# Binder design against a DUF4332 domain-containing protein

Our target is a DUF4332 domain-containing protein from a Gemmatimonadota bacterium, and our binder is a small designed protein.

Target: MSSNYTIAKELKRVADYREICGEDPADYLNAAWMIQSFSRGRLDELYPVEGRGLLERTNEFSDEVIDTIVEVIERKEIRALQERQGVPLTVLELIEIRGIGGKMARRLFSELGVVDLQGLRAVVVNGQISQLKGFRTKTIEKITAFLDEKGV

Starting binder: PSGEELFDALEQEQQEIAEALRALAEEKNPDQIDQVDDLGRELRWDFFEADAEVSEVEDPEERDRLYREQVEKLGREGYEDLADVLELILQ

Co-folded model of the target and the binder:
Amino acid sequence: MSSNYTIAKELKRVADYREICGEDPADYLNAAWMIQSFSRGRLDELYPVEGRGLLERTNEFSDEVIDTIVEVIERKEIRALQERQGVPLTVLELIEIRGIGGKMARRLFSELGVVDLQGLRAVVVNGQISQLKGFRTKTIEKITAFLDEKGV
Amino acid sequence: PSGEELFDALEQEQQEIAEALRALAEEKNPDQIDQVDDLGRELRWDFFEADAEVSEVEDPEERDRLYREQVEKLGREGYEDLADVLELILQ
């Protein structure tokens, strides 16, 4: 069973992955916010009874978003998270760093080829990260502290 | 005000500050716009996660205490993050 929080978290993961891939995250971000405020109860309990119409009647979700919500409820593979554009899902490790969201992670991937925390440590150590506009000393210090805590 | 009301007000205030920082970055340091946007989303998500945990607490008195605890924590962390980004914009 998947709580509404779990559904919202998976939708946010899709949004971040889309953004790192250079795609528009907005539909998935909006859906994640709306799931948290869903007042009728647990989607994972309501969906088996009411079917897809439960989600369609909200008039707030695209068909693609609904497909993803259903996949989370049914514990299937999420098609919106299939790897594409040469972007492995490990890039979502970057989002765990305070101050690094989809936009900053996209830059680390697209400009330096960073695909995981190990790659991030490498570009911190070799100094390449300092060449990216917007990655200044305080940001790099936060990244370094996170990597140290994780033992990377 | 209740703990929940303080929690909601803090979220609104931090989002308003993030929007102001975005406008400032557009004017003074466009290289920081992405970091401001990521921070705004992160702060909003921080409140979302805290609310998901606290709102399920059945005892209203304990729930109010936990919201106030989150207000203290998220206020400290969020304003520190917002101040850090302001410094980056002004460099």
């Amino acid at each position: 069973m998947s709580s509404n929080y779990t559904i919202a978290k998976e939708l946010k993961r899709v949004a971040d992955y889309r953004e790192i891939c250079g795609e528009d995250p907005a539909d998935y971000l909006n859906a994640a916010w709306m799931i948290q405020s869903f007042s009728r109860g647990r989607l994972d309990e309501l969906y088996p009874v009411e079917g897809r119409g439960l989600l369609e009647r909200t008039n707030e979700f695209s068909d693609e978003v609904i497909d993803t919500i259903v996949e989370v409820i049914e514990r299937k593979e999420i098609r919106a998270l299939q790897e594409r554009q040469g972007v492995p899902l490990t890039v979502l490790e970057l989002i765990e760093i305070r101050g690094i969201g989809g936009k900053m992670a996209r830059r680390l991937f697209s400009e330096l080829g960073v695909v995981d925390l190990q790659g991030l440590r490498a570009v911190v150590v070799n100094g390449q990260i300092s060449q990216l506009k917007g990655f200044r000393t305080k940001t790099i210090e936060k990244i370094t502290a996170f990597l140290d805590e994780k033992g990377v | 005000p209740s703990g929940e009301e303080l929690f909601d007000a803090l979220e609104q205030e931090q989002q308003e500050i993030a929007e102001a920082l975005r406008a400032l970055a557009e004017e003074k340091n466009p290289d920081q716009i992405d970091q401001v946007d990521d921070l705004g989303r992160e702060l909003r998500w921080d409140f979302f996660e805290a609310d998901a945990e606290v709102s399920e607490v059945e005892d209203p008195e304990e729930r109010d205490r936990l919201y106030r605890e989150q207000v203290e924590k998220l206020g400290r962390e969020g304003y520190e993050d917002l101040a850090d980004v302001l410094e980056l914009i002004l460099q």

Nothing here was tested at the bench: the structures are computed, and so is every effect on binding.

## D31N and D46F

Both mutations sit in the binder's helix 2. In the parent, D31 rests against the target's K133, and D46 forms a salt bridge with the target's R98. D31N removes a charge; D46F swaps an acid for an aromatic ring.

The mutant is a poorer predicted binder, so the parent stays. N31 still rests against K133, but F46 holds nothing on the target steadily, and the binder's W45 loses its contact with target W33. The likely problem is at 46, where a ring cannot replace a negative charge facing an arginine.

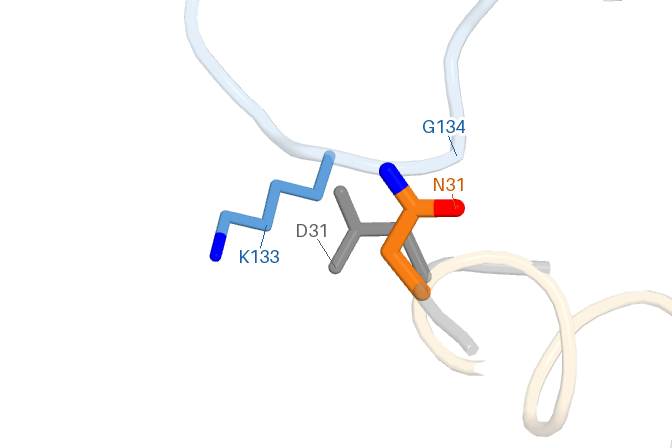
Binder mutation D31N in close-up, with the old side chain in gray, the new one in orange, and target residues K133 and G134 in blue. Here and below, any dashes link polar atoms that lie close in one sampled model; a bond that most other predictions lack is treated as absent in the text.

## D38T and Q91W

D38, also in helix 2, lies against target residues G101, K103 and M104, and its side chain hydrogen-bonds to their backbone. It also sits near E19, a like charge. Q91, at the binder's C-terminal end, touches R136 and hydrogen-bonds to it. Now 38 becomes threonine and 91 tryptophan.

This one ranks worse, and the parent is unchanged. T38 touches only G99 and G101, without the hydrogen bonds, while W91 reaches R136 only through a hydrogen bond from its own backbone. Nearby, the binder's D37 loses its salt bridge with K103. I infer that the neutral, shorter threonine is a weak stand-in for D38, though W91 may share the blame.

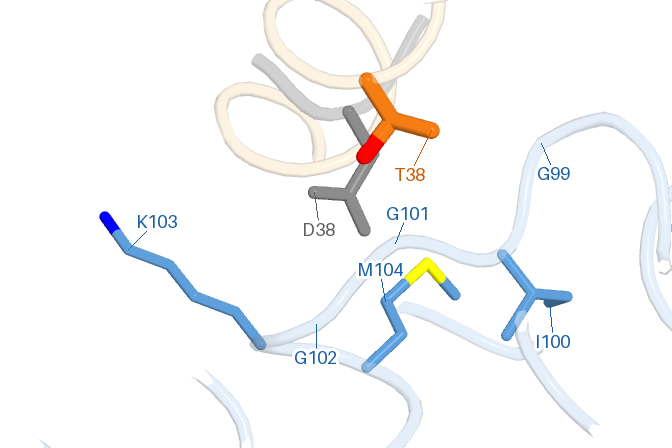
Binder mutation D38T in close-up, with target residues G99, I100, G101, G102, K103 and M104.

## N29D and D84E

N29 is in the loop before helix 2 and has no steady contact with the target. D84, in helix 3, forms salt bridges with K138 and K142 and rests against K138. The first mutation adds an acid; the second lengthens one.

The modelled interface improves, and both mutations carry forward into a new parent. D29 forms a salt bridge with the target's R136. E84 keeps K142 but gives up K138, and the binder's D81 loses its salt bridge with K142. The new charge pair at 29 is a plausible source of the gain, but the two mutations are never separated.

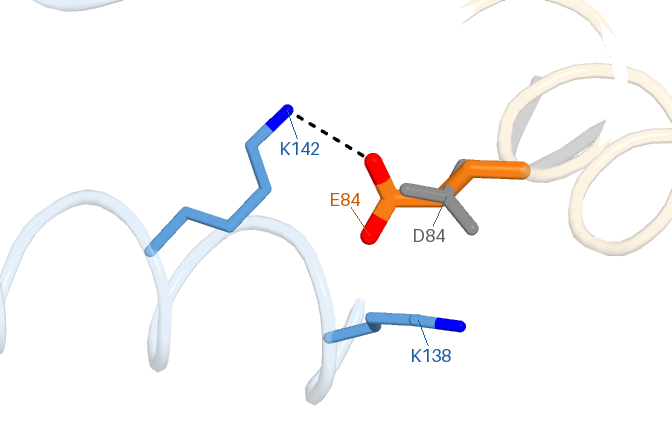
Binder mutation D84E in close-up, with target residues K138 and K142.

## A52F and L88K

A52, in helix 2, sits against the target's Y5. L88, in helix 3, has a backbone hydrogen bond to R136. The mutant puts a large ring at 52 and a positive charge at 88.

It scores below the parent, which we keep. Yet the contacts look richer: F52 touches N4 and Y5, while K88 keeps the backbone hydrogen bond, lies against K138 and hydrogen-bonds to T139. The binder's Q32 does lose its contact with G134. One possible reason is charge, since K88 brings a lysine up to a lysine.

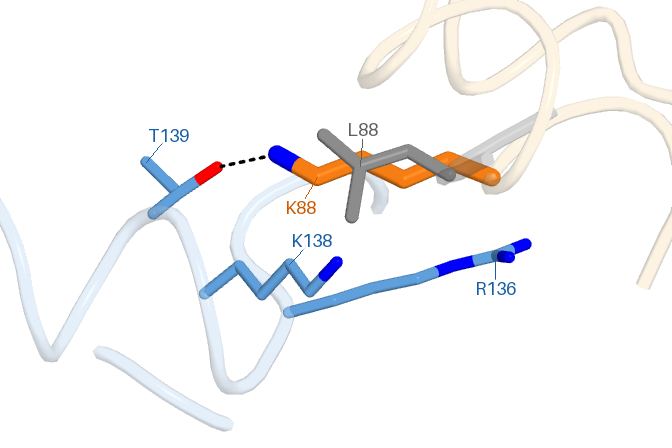
Binder mutation L88K in close-up, with target residues R136, K138 and T139.

## R41P and D46T

R41 is in the middle of helix 2. It pairs with the target's E19, rests on L29, and has K103, a like charge, close by. D46 still holds its salt bridge with R98. The mutations bring in proline and threonine.

The mutant ranks worse, and the parent remains. P41 does little more than graze W33, and T46 has no steady partner. Q32 also loses its hydrogen bond to the backbone of G134, although D34 gains a salt bridge with R107. Both replacements give up a charge pair, and proline is a poor fit inside a helix.

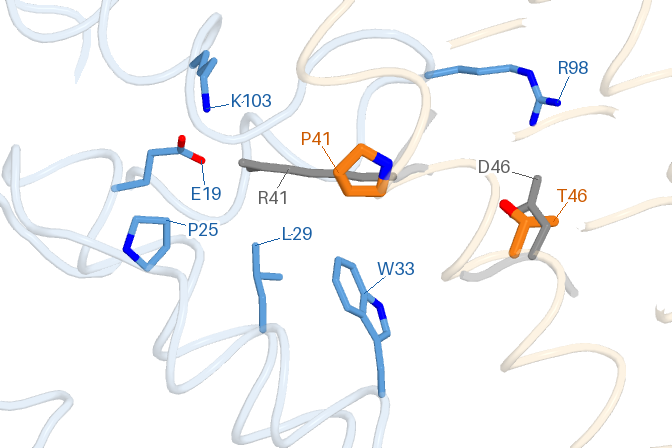
Binder mutations R41P and D46T in close-up, with target residues E19, P25, L29, W33, R98 and K103.

## D34L, E42R and F48N

All three are in helix 2. D34 lies against K103 and R107. E42 pairs with R98, and its side chain hydrogen-bonds to the backbone of G99. F48 nestles against Y5, A8 and Q36. We replace an acid with a greasy side chain, an acid with a base, and a ring with a small polar group.

The predicted loss is large. The model no longer places this mutant on the target with confidence, so there are no new contacts to interpret, and the parent stands. The chemistry is unfavorable throughout: two acids vanish from a basic surface, and a polar asparagine replaces a hydrophobic ring. Which change matters most, we can't tell.

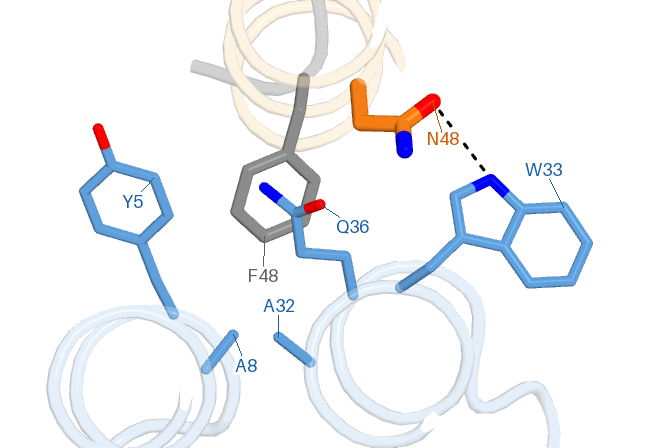
Binder mutation F48N in close-up, with target residues Y5, A8, A32, W33 and Q36.

## D31E and E42R

Here is E42R again, now with a gentler partner. D31 rests on K133, and D31E keeps its charge. E42 has the same R98 and G99 contacts as before.

Again we have a poorer predicted binder, and the parent holds. E31 does well by its contacts, keeping K133 and adding a salt bridge with R136. R42, however, still lies against R98, now arginine to arginine. Q32 also loses G134. Repulsion at 42 is the likeliest explanation.

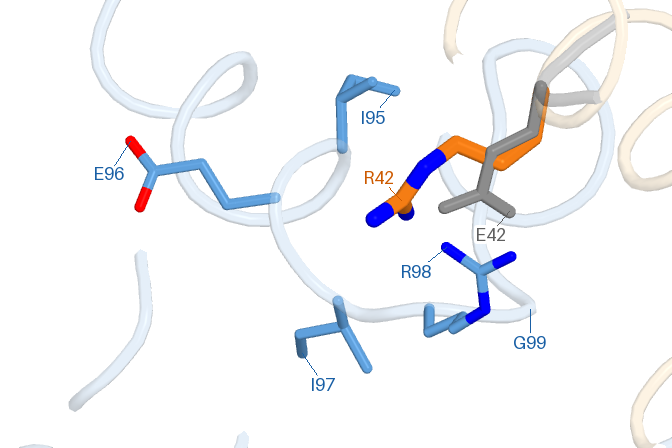
Binder mutation E42R in close-up, with target residues I95, E96, I97, R98 and G99.

## Q32M, D34S and L43V

Q32 touches G134 and hydrogen-bonds to its backbone. D34 lies against K103 and R107. L43 makes only slight contact with R98. The new residues are methionine, serine and valine.

The modelled interface deteriorates, and the parent is kept. M32 hardly meets G134, S34 keeps K103 but loses R107, and V43 touches nothing steadily. Away from these sites, E87 loses its salt bridge with K138. A fair inference is that lost polarity at 32 and lost charge at 34 both hurt, in proportions we can't assign.

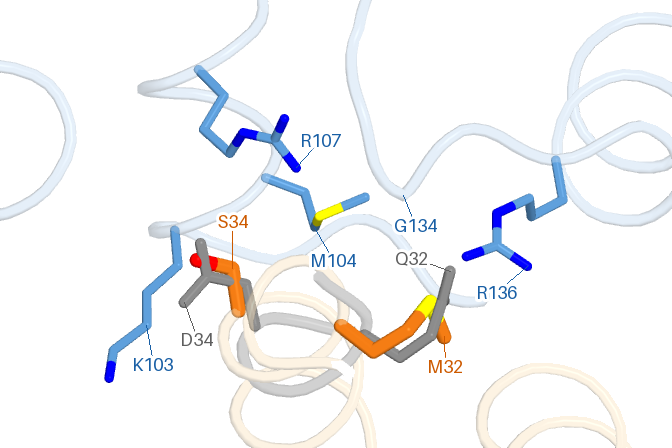
Binder mutations Q32M and D34S in close-up, with target residues K103, M104, R107, G134 and R136.

## E84D, L88D and Q91E

Now we turn to the end of the binder. E84 pairs with K142, L88 offers R136 a backbone hydrogen bond, and Q91 touches and hydrogen-bonds to R136. E84D restores the starting residue, while the other two mutations add acids.

The mutant ranks better, and all three mutations join N29D in the new parent. D88 lies against R136 and K138, and its side chain hydrogen-bonds to T139 and to the backbone of T137, K138 and T139. E91 rests on R136 and hydrogen-bonds to T137, including its backbone. D84 keeps its salt bridge with K142 and touches K138 again. Acidic side chains plausibly suit this basic, polar stretch, though the credit belongs to the set.

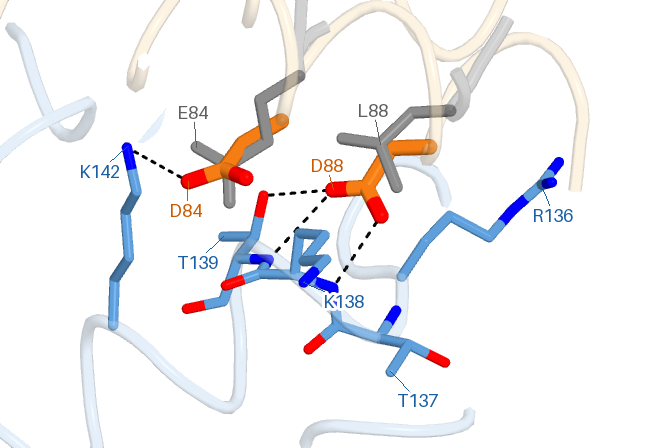
Binder mutations E84D and L88D in close-up, with target residues R136, T137, K138, T139 and K142.

## D31K, D34A and D81E

In this parent, D31 rests on K133 and its backbone hydrogen-bonds to R107. D34 has a salt bridge with R107 and also touches K103. D81, in helix 3, pairs with R98 and K142. The mutations reverse one charge, erase another and lengthen the third.

The mutant scores below the parent, which is retained. K31 keeps both old contacts, but as a lysine against a lysine. A34 touches K103 and M104 and loses R107, while E81 keeps R98 and loses K142. Weakened charge pairing fits the result, with no way to single out one mutation.

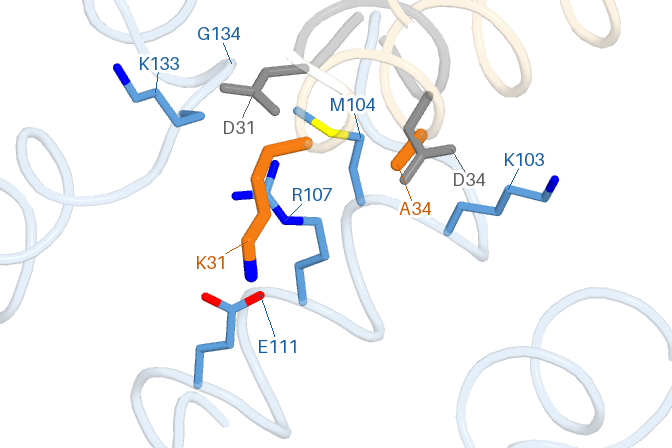
Binder mutations D31K and D34A in close-up, with target residues K103, M104, R107, E111, K133 and G134.

## D38W, E42Y and D88W

What if we put rings where the acids are? D38 hydrogen-bonds to the backbone of G101, K103 and M104. E42 pairs with R98, and D88 hydrogen-bonds along T137 to T139.

The mutant ranks far worse. The model finds no placement it trusts, so the new side chains have no contacts to discuss, and the parent is untouched. Bulky rings can't supply the charge these sites lose, and they may not fit where aspartate did.

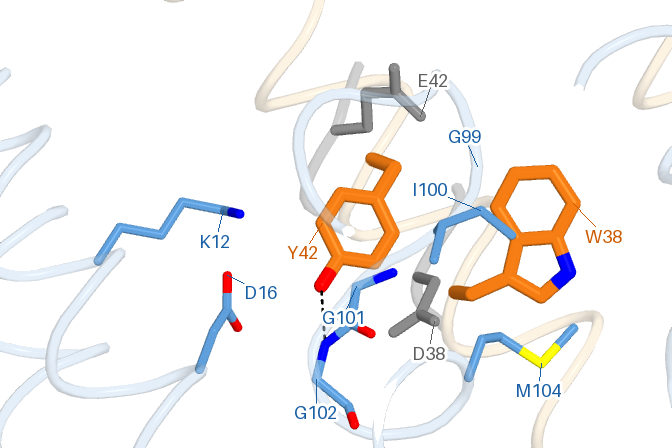
Binder mutations D38W and E42Y in close-up, with target residues K12, D16, G99, I100, G101, G102 and M104.

## R44W and D88Y

R44, in helix 2, lies against the target's W33. D88 has its hydrogen bonds around T139. Both become aromatic.

This is a poorer predicted binder, and we keep the parent. W44 actually gains ground, covering A32 as well as W33. Y88 still touches R136 and K138, but every hydrogen bond from the D88 side chain is gone. E91 gains a salt bridge with R136, which evidently doesn't compensate. The loss at 88 is the more natural suspect.

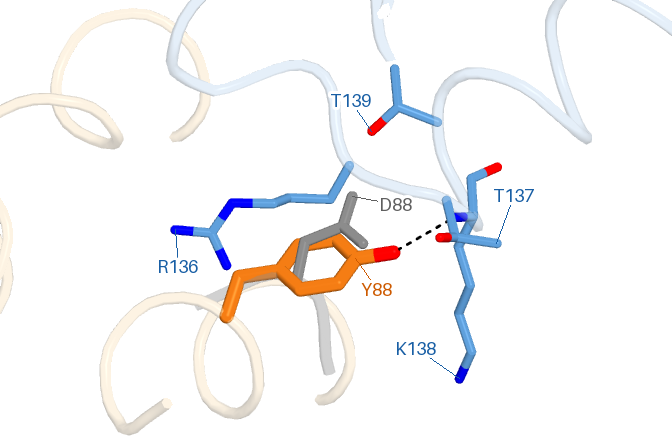
Binder mutation D88Y in close-up, with target residues R136, T137, K138 and T139.

## D46E and E49D

These two mutations trade acid for acid in helix 2. D46 pairs with R98; E49 touches Y5 and hydrogen-bonds to it.

The computed ranking is about level, so the parent stays. E46 keeps the R98 salt bridge. D49 keeps Y5 and adds a salt bridge with K9. Preserved charge probably explains the tie, and the extra pairing earns no visible advantage.

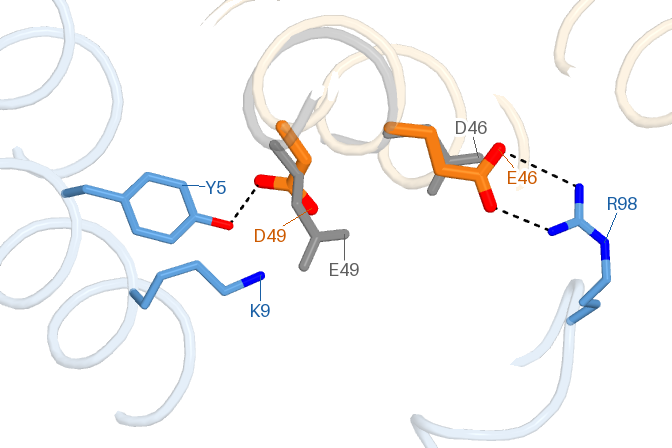
Binder mutations D46E and E49D in close-up, with target residues Y5, K9 and R98.

## D31L and D38Q

D31 rests on K133, with its backbone hydrogen-bonded to R107. D38 is in its usual place among G101, K103 and M104. Leucine and glutamine replace them.

The mutant ranks worse, leaving the parent in place. L31 lies against K133 and G134 but loses the backbone hydrogen bond. Q38 touches G99, I100 and G101, without D38's hydrogen bonds. Glutamine is polar but longer and uncharged, and that may be why it falls short.

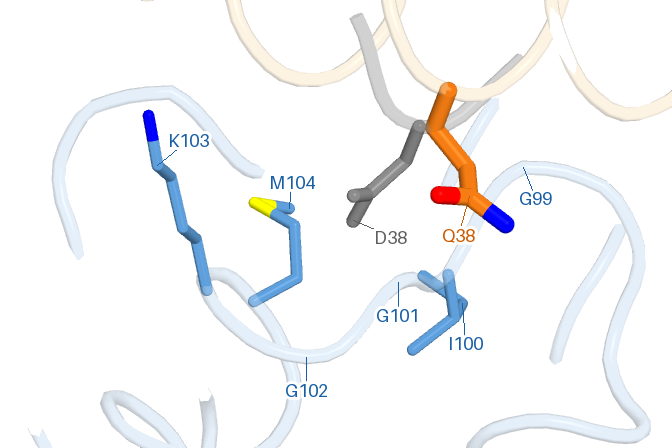
Binder mutation D38Q in close-up, with target residues G99, I100, G101, G102, K103 and M104.

## Q35Y and W45F

Q35 touches M104 and hydrogen-bonds to T139. W45 covers A8, K12, A32 and W33. One mutation adds a ring, and the other shrinks one.

The model calls it roughly even, and the parent is kept. Y35 spreads over G99, I100, M104 and T139, but loses the hydrogen bond. F45 keeps A8 and K12 and gives up A32 and W33. Perhaps the broader contact at 35 offsets the smaller ring at 45; the pair can't tell us.

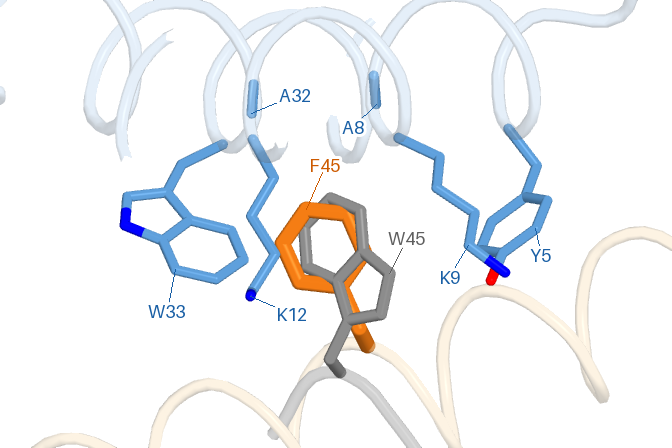
Binder mutation W45F in close-up, with target residues Y5, A8, K9, K12, A32 and W33.

## D38N and D88Y

Finally, D38N is a change of almost no size, from acid to amide. D88Y returns with it. The parent has both aspartates hydrogen-bonding to the target's backbone.

The mutant ranks far worse, and the parent survives. N38 only brushes G99, I100 and G101, and Y88 touches R136 alone. New salt bridges appear, D31 with K133 and E91 with R136, but they don't rescue the prediction. Since asparagine nearly matches aspartate in size, lost charge is a reasonable suspect at 38.

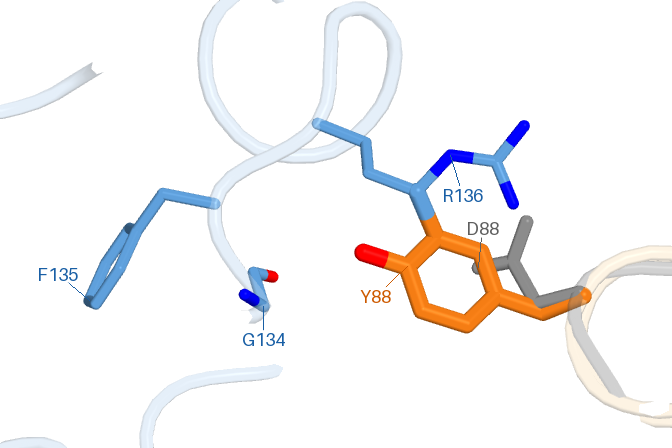
Binder mutation D88Y in close-up, with the old binder laid onto the new pose and target residues G134, F135 and R136.

## The final design

The best design is therefore the last parent, which differs from the start by N29D, L88D and Q91E. It is predicted to be a far better binder than the starting design.

Final binder: PSGEELFDALEQEQQEIAEALRALAEEKDPDQIDQVDDLGRELRWDFFEADAEVSEVEDPEERDRLYREQVEKLGREGYEDLADVLEDILE

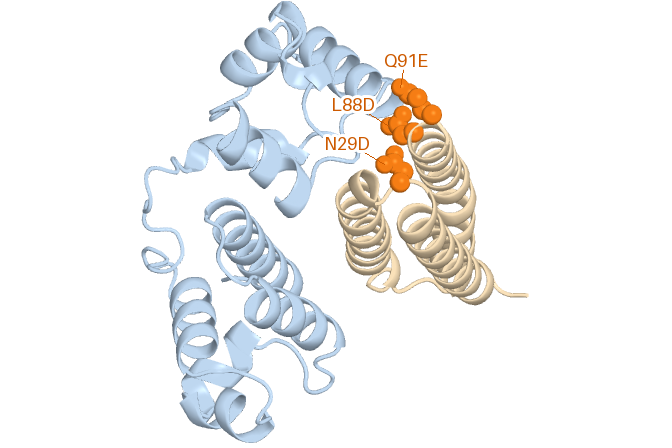
The whole final complex, with the target in pale blue, the binder in pale orange, and the side chains that differ from the start as orange spheres.

## What this target wants from a binder

The predictions favor an acidic binder face against the target's lysines and arginines. Every mutant here combines mutations, so these lessons are leanings, not isolated effects.

Position 38 wants aspartate. Threonine, tryptophan, glutamine and asparagine all appear in poorer mutants, and none keeps its hydrogen bonds in a readable model. Position 42 wants glutamate facing R98; arginine and tyrosine appear only in losing sets. At 46, either acid seems to serve, while phenylalanine and threonine lose the salt bridge.

Near the binder's end, aspartate at 88 and glutamate at 91 arrive with a gain, as does aspartate at 29. Lysine, tyrosine and tryptophan at 88 all come with losses. Position 84 favors an acid, but the choice between aspartate and glutamate is unsettled. Aspartate is also the safer choice at 34, where leucine, serine and alanine all sit in poorer mutants. At 31, no replacement helps, not even glutamate, though its partner there was the suspect E42R.

The other end of helix 2 meets a more hydrophobic patch. The predictions favor an aromatic side chain at 45, where phenylalanine is tolerated alongside Q35Y, and probably at 48, facing Y5 and A8. At 49, either acid works.

What to avoid, then, is positive charge facing R98 or K138, bulky rings in place of the aspartates at 38 and 88, and proline within helix 2. And don't judge by new contacts alone: several mutants gain them and still rank worse.